Scientist: The target is a TerB family tellurite resistance protein from Bacteroidota: MLYQLQKLSEEERIAVQQSPVWVTLLIACADHDIDESEIDRAKEIVHIKSFATQNDVKHLYKDLDSHIDQEIDNALRSLPANGNERLVLLEEHIAKLNNILPKLDSTYASQLYDSLLSLAVSVAQSEGGIFGIQRISLYEKQYIHLPMLHKP

The starting nanobody is: QVQLQESGGGLVQAGGSLRLSCTTSGFTSRVYVNSWFRQAPGEEREFVGAIWEIIDGTDYADSVEGRFTISRDNAKNTFYLQMNSLKTEDTAVYYCARIDLLDVDGDPSLDDFVWGQGTQVTVSS

Modelled complex:
């Protein structure tokens, strides 16, 4: 168990631990189809974050990296086939953190929030950028700032 | 309001170094890119490089790669352009700029940036 999450209930810990998967799927499903290339990109980013992150959020990514394939598969199976209904549920999963982040150490909560934004932006990027800005689709722009999640 | 102010320009000999600073204020979002551009007389503004706020990454124009480095000090709301191995063709007015990705429809254009006022860099031979 990650020590930053010790004061949370089991349900709350699971919501935190699954949040990178929900963020990944929010972006990968933004246009109502499931973008498998973005899911693959997210797995790579989570793997990098498990080693390169310089704060305690590293441990969350290290744990997820060990079973990310199964977590994504389980998450997809739990979601409806309808694209709009799927996005609503994805937003609800992420929004659960709004009641959880205030319970965490404030530095850790801020770092977790920043890491989820970083993940969303990194998953959304595509080839063909200009001015040092890689393209992000119009569907994804509405989600990359995680509007359902309050900044701690 | 996002506001940007450059400083650190001046006259420097070829082969020398100079560091520009851009002080920023008025941030409302975490999904933005801070950039440096330059403009020589009679030419259009040219991308120099960029640094992302939320992801760990920089990008540079081919003409400056390996010689210029962008960095930031978030405690001071400042980002920097370190220019090394300067050449006479680096002479230009340098602008810092910021773009919020949420404000852009389609591909970014120069009109989507918030611009500083510019600082002159002159490289003499």

Where do they meet?

Colleague: Numbering each chain sequentially, without an antibody scheme, the site includes the target's helical Asp114, Leu117, Ser118, Val121 and Ile144, and loop residues such as Phe131, Ile133 and His145. The binder's CDR1 and CDR2 lie mainly against the helices, CDR3 reaches both regions, and framework Phe37 and Phe47 meet target Phe131. All structures and shifts in binding here are computed, not measured.

Scientist: What does changing the binder's phenylalanine 113 to leucine do?

Colleague: Computed binding drops sharply. This CDR3 ring rests against target Phe131, and with leucine no reliable complex emerges. Contact between aromatic rings may matter here.

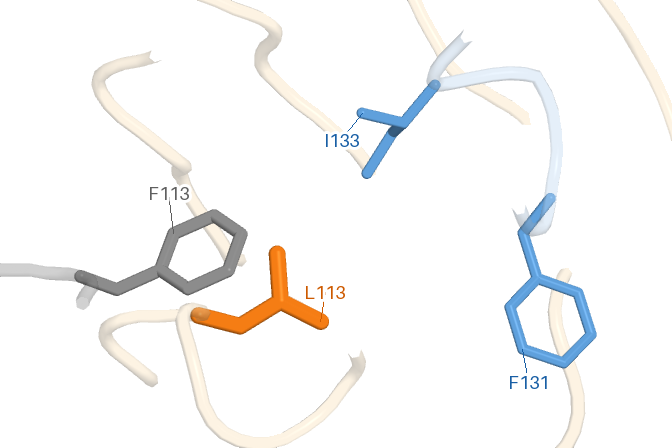
Phenylalanine 113 to leucine, with the old side chain gray, the new one orange, and target Phe131 and Ile133 blue. The close-ups each come from a single predicted structure, whose polar contacts are dashed; the text counts only contacts that most of the models share.

Scientist: And alanine 50 to glycine with isoleucine 99 to leucine?

Colleague: That variant is a poorer predicted binder. Ala50 in CDR2 grazes target Phe131, while Ile99 in CDR3 sits against target Ile133. The variant's placement is uncertain, and neither change can be blamed alone.

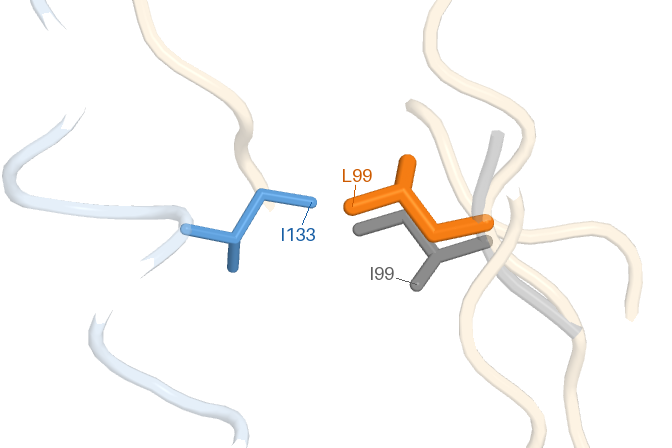
Isoleucine 99 to leucine, beside target Ile133.

Scientist: What about leucine 102 to glutamine with phenylalanine 113 to valine?

Colleague: The pair is expected to reduce affinity. It makes CDR3 more polar by target Ile144 and His145 and removes the ring by target Phe131. Either could hurt, but the new contacts cannot be modelled reliably.

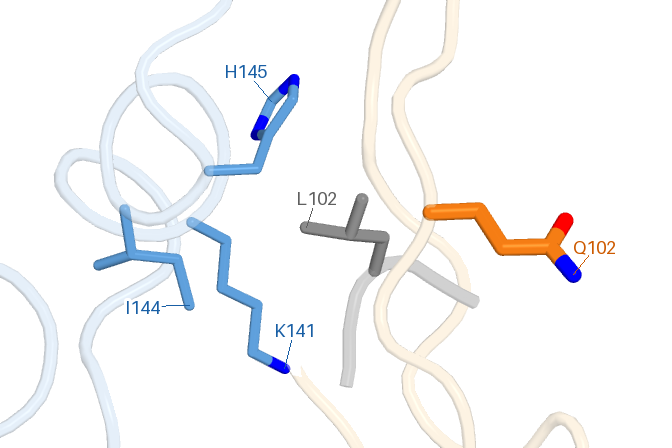
Leucine 102 to glutamine, overlaid on the earlier pose, with target Lys141, Ile144 and His145.

Scientist: Leucine 101 to isoleucine?

Colleague: Computed binding goes up, and this becomes the working design. Both side chains contact target Ile133 from CDR3. Branching nearer the backbone may improve the fit, though the contacts don't explain the gain.

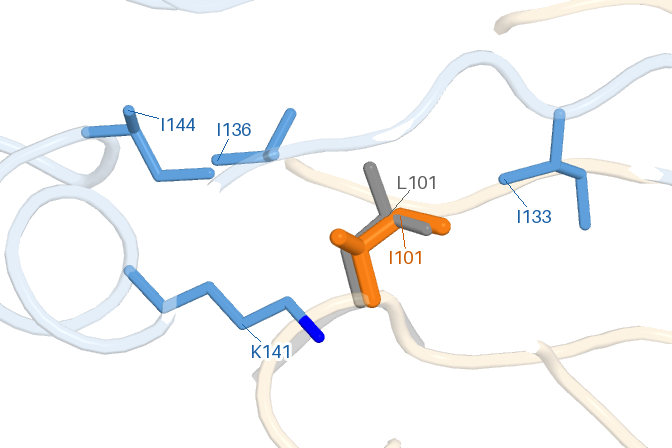
Leucine 101 to isoleucine, among target Ile133, Ile136, Lys141 and Ile144.

Scientist: How does leucine 110 to glutamate fare?

Colleague: Predicted affinity falls. Leucine in CDR3 nestles against target Phe131, whereas glutamate hardly reaches it, and binder Val31 also loses target Ile144. A carboxylate probably suits that nonpolar surface poorly.

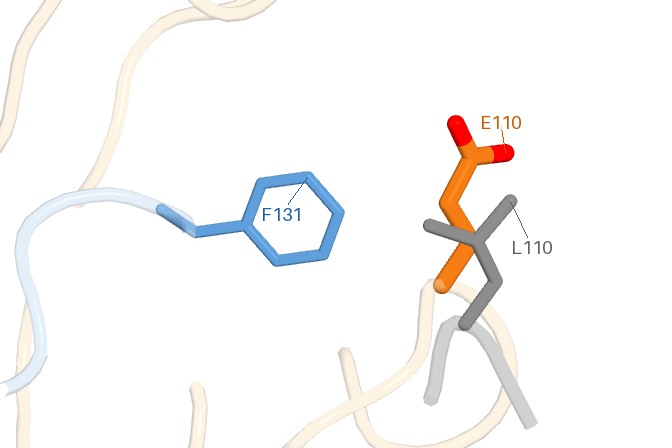
Leucine 110 to glutamate, beside target Phe131.

Scientist: Suppose tryptophan 52 to glutamine accompanies leucine 110 to glutamate?

Colleague: This too is a poorer predicted binder than the working design. In CDR2, position 52 trades packing against target Val121 and Ile133 for a hydrogen bond to target Gln125. Glu110 does reach target Phe131 here, but binder Val31 and Ile101 lose target Ile144 and Ile133, respectively. Since Glu110 is unfavorable alone, Gln52 need not be responsible.

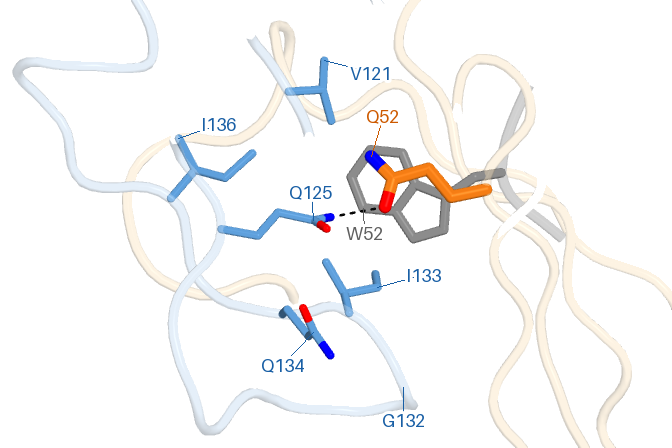
Tryptophan 52 to glutamine, near target Val121, Gln125, Gly132 and Ile133.

Scientist: And leucine 110 to phenylalanine?

Colleague: Computed binding is essentially unchanged, so leucine stays. Both lie against target Phe131, suggesting that a hydrophobic side chain suffices and a ring adds little.

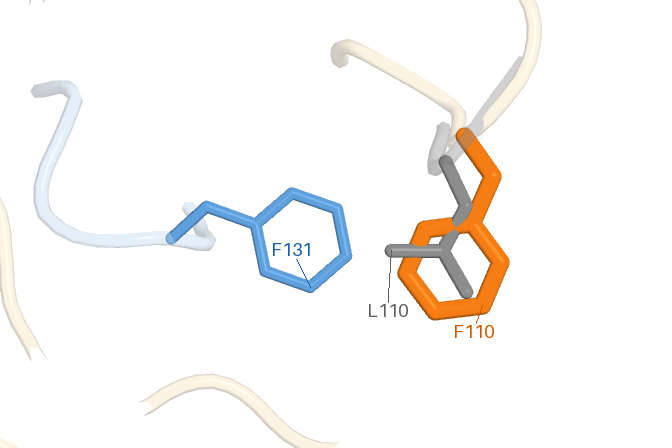
Leucine 110 to phenylalanine, beside target Phe131.

Scientist: What of valine 31 to phenylalanine with phenylalanine 113 to tyrosine?

Colleague: Together they are expected to enhance affinity, and both join the working design. Phe31 in CDR1 keeps valine's contacts with target Val121, Ile144 and His145 and adds Leu117, plausibly filling that patch better. Tyr113 keeps a ring against target Phe131. Elsewhere, packing against target Asp114 passes from binder Ile54 to Arg30, and binder Ile101 leaves target Ile133. This variant can't apportion the credit.

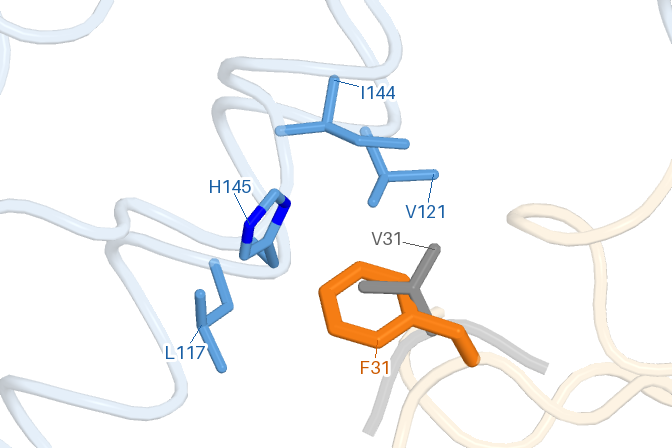
Valine 31 to phenylalanine, among target Leu117, Val121, Ile144 and His145.

Scientist: What does isoleucine 99 to leucine do by itself?

Colleague: It lowers computed binding. Either residue now only brushes target Ile133, so the cause may be indirect. Binder Phe47 gains contact with target Gly132, but Trp52 loses its hydrogen bond to that residue's backbone, and binder Arg30 and Leu102 lose their packing against target Asp114 and His145, respectively.

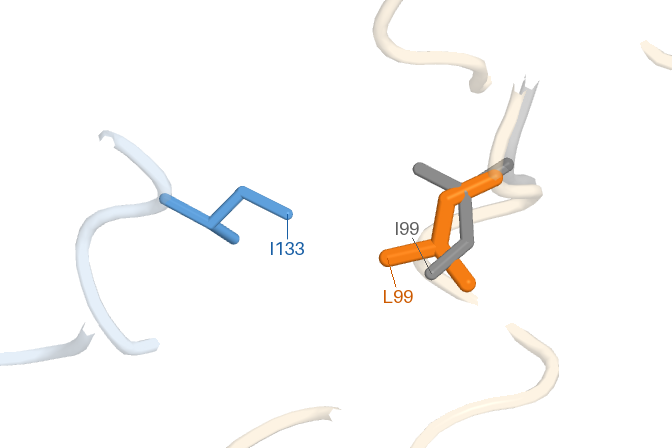
Isoleucine 99 to leucine, with target Ile133.

Scientist: Phenylalanine 31 to threonine, plus tryptophan 52 to asparagine?

Colleague: That is a much poorer predicted binder, with no dependable placement. Small polar groups replace two rings that together cover target Leu117, Val121, Ile133, Ile144 and His145, probably sacrificing too much nonpolar contact.

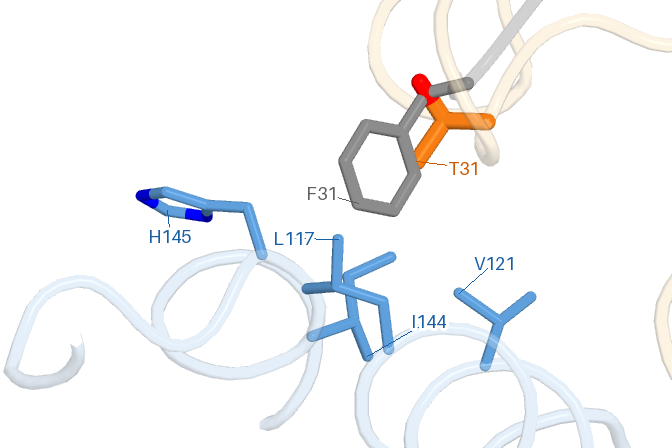
Phenylalanine 31 to threonine, among target Leu117, Val121, Ile144 and His145.

Scientist: How about phenylalanine 31 to histidine with proline 108 to leucine?

Colleague: Predicted affinity falls steeply, and the arrangement of the complex becomes uncertain. Histidine is more polar than phenylalanine, while Pro108 fits against target Ile130, Phe131 and Ile133 and may stiffen CDR3. Either loss could matter.

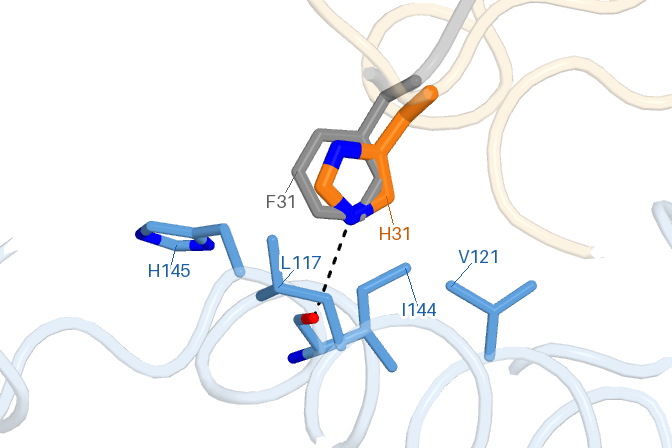
Phenylalanine 31 to histidine, among target Leu117, Val121, Ile144 and His145.

Scientist: In CDR2, what about tryptophan 52 to glutamine, isoleucine 54 to leucine and glycine 57 to serine?

Colleague: This is a better predicted binder, and all three are carried forward. Gln52 hydrogen bonds to target Gln125, giving up tryptophan's contacts with Val121, Gly132 and Ile133. Leu54 still covers target Leu117, Ser118 and Val121 and adds a backbone hydrogen bond to Ser118. Position 57 makes no lasting contact either way. Binder Arg30 is also no longer near the like charge of target Lys151. Better polar pairing may explain the gain, but no change is isolated.

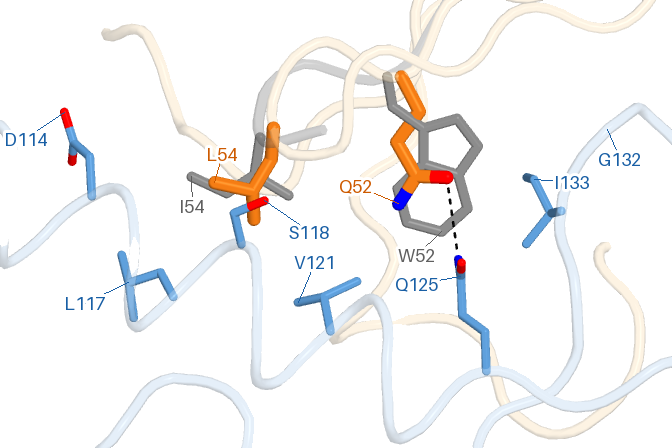
Isoleucine 54 to leucine and tryptophan 52 to glutamine, near target Leu117, Ser118, Val121 and Gln125.

Scientist: And isoleucine 55 to serine, aspartate 59 to leucine and aspartate 105 to tyrosine?

Colleague: Computed binding goes down a long way. Ile55 in CDR2 spans target Ser118, Val121 and Ser122, whereas serine merely skims Ser118. Leu59 retains contact with target Gly132, and Tyr105 in CDR3 meets target Leu138 more fully. Binder Phe31 loses target Leu117, Pro108 loses target Phe131, and Arg30 again nears target Lys151. These setbacks seem to outweigh the added packing.

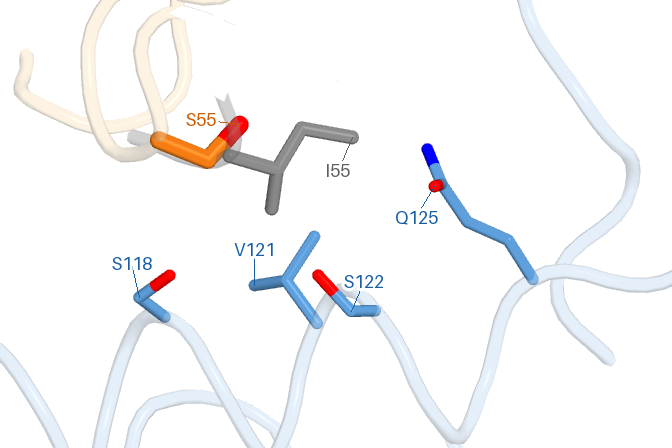
Isoleucine 55 to serine, near target Ser118, Val121, Ser122 and Gln125.

Scientist: What happens on returning phenylalanine 31 to valine?

Colleague: That is expected to reduce affinity. Valine only grazes target Val121 and Ile144 and loses Leu117 and His145. This isolates a benefit of Phe31, probably its reach across the patch.

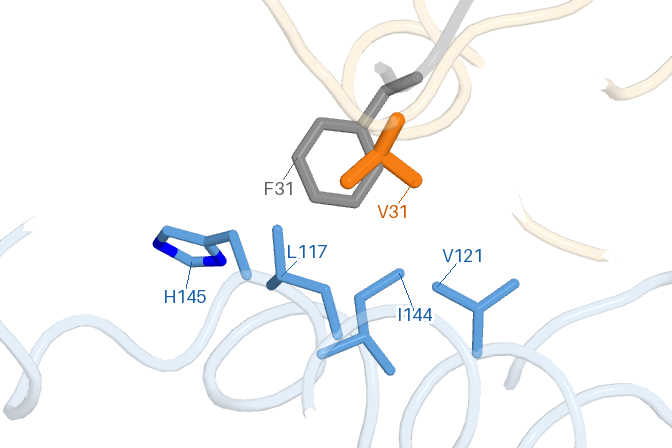
Phenylalanine 31 to valine, among target Leu117, Val121, Ile144 and His145.

Scientist: And returning isoleucine 101 to leucine and tyrosine 113 to phenylalanine?

Colleague: Computed binding declines. Ile101 now sits against target Val121, while leucine makes only glancing contacts. Phe113 keeps target Phe131 and, like binder Ile99, gains target Ile133. The earlier single change points toward position 101, but tyrosine's share is unresolved.

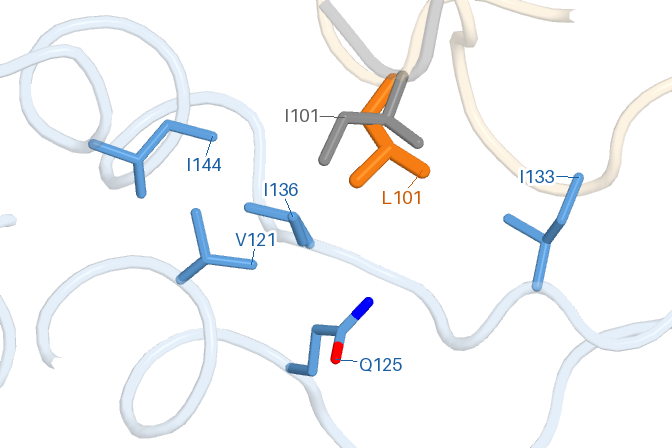
Isoleucine 101 to leucine, among target Val121, Gln125, Ile133, Ile136 and Ile144.

Scientist: What about leucine 54 to serine, leucine 102 to glycine and aspartate 107 to serine?

Colleague: They are expected to reduce affinity greatly, and no trustworthy pose results. They remove the side chains that cover target Leu117 and Val121, meet Ile144 and His145, and form a salt bridge with Arg135. Their separate costs are unknown.

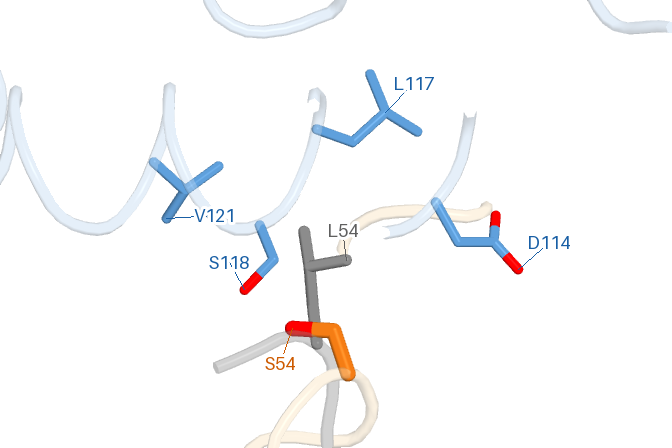
Leucine 54 to serine, overlaid on the earlier pose, with target Asp114, Leu117, Ser118 and Val121.

Scientist: Which design comes out best overall?

Colleague: The one carrying Phe31, Gln52, Leu54, Ser57, Ile101 and Tyr113. It is a far better predicted binder than the start, with a confidently modelled interface: QVQLQESGGGLVQAGGSLRLSCTTSGFTSRFYVNSWFRQAPGEEREFVGAIQELIDSTDYADSVEGRFTISRDNAKNTFYLQMNSLKTEDTAVYYCARIDILDVDGDPSLDDYVWGQGTQVTVSS

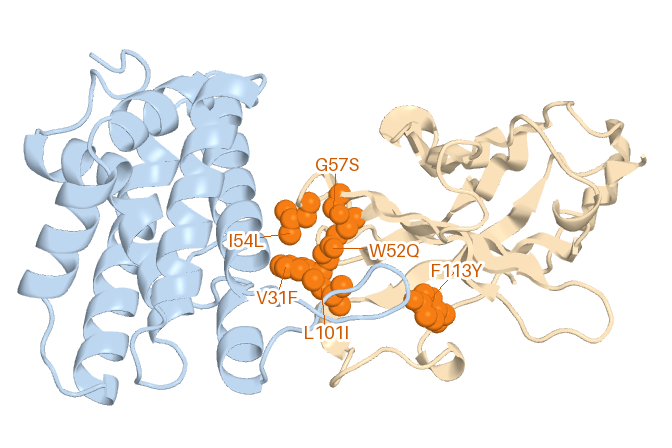
The final complex, with the target pale blue, the binder pale orange and side chains that differ from the start as orange spheres.

Scientist: So what does this target want from a binder?

Colleague: The predictions favor covering two largely nonpolar patches. Around target Leu117, Val121 and Ile144, they prefer phenylalanine at binder position 31 and isoleucine at 101, supported by aliphatic Leu54, Ile55 and Leu102. Around target Phe131, they favor an aromatic ring at 113 and leucine or phenylalanine at 110, alongside binder Phe37, Phe47 and Pro108.

The best model also pairs binder Arg30 with target Asp114, Asp107 with target Arg135, and Gln52 with target Gln125, though none is tested alone. The predictions argue against glutamate at 110, leucine at 99 or 113, and valine at 31. They also disfavor putting small or polar residues at 31, 54, 55 or 102, although that evidence comes mostly from combined changes.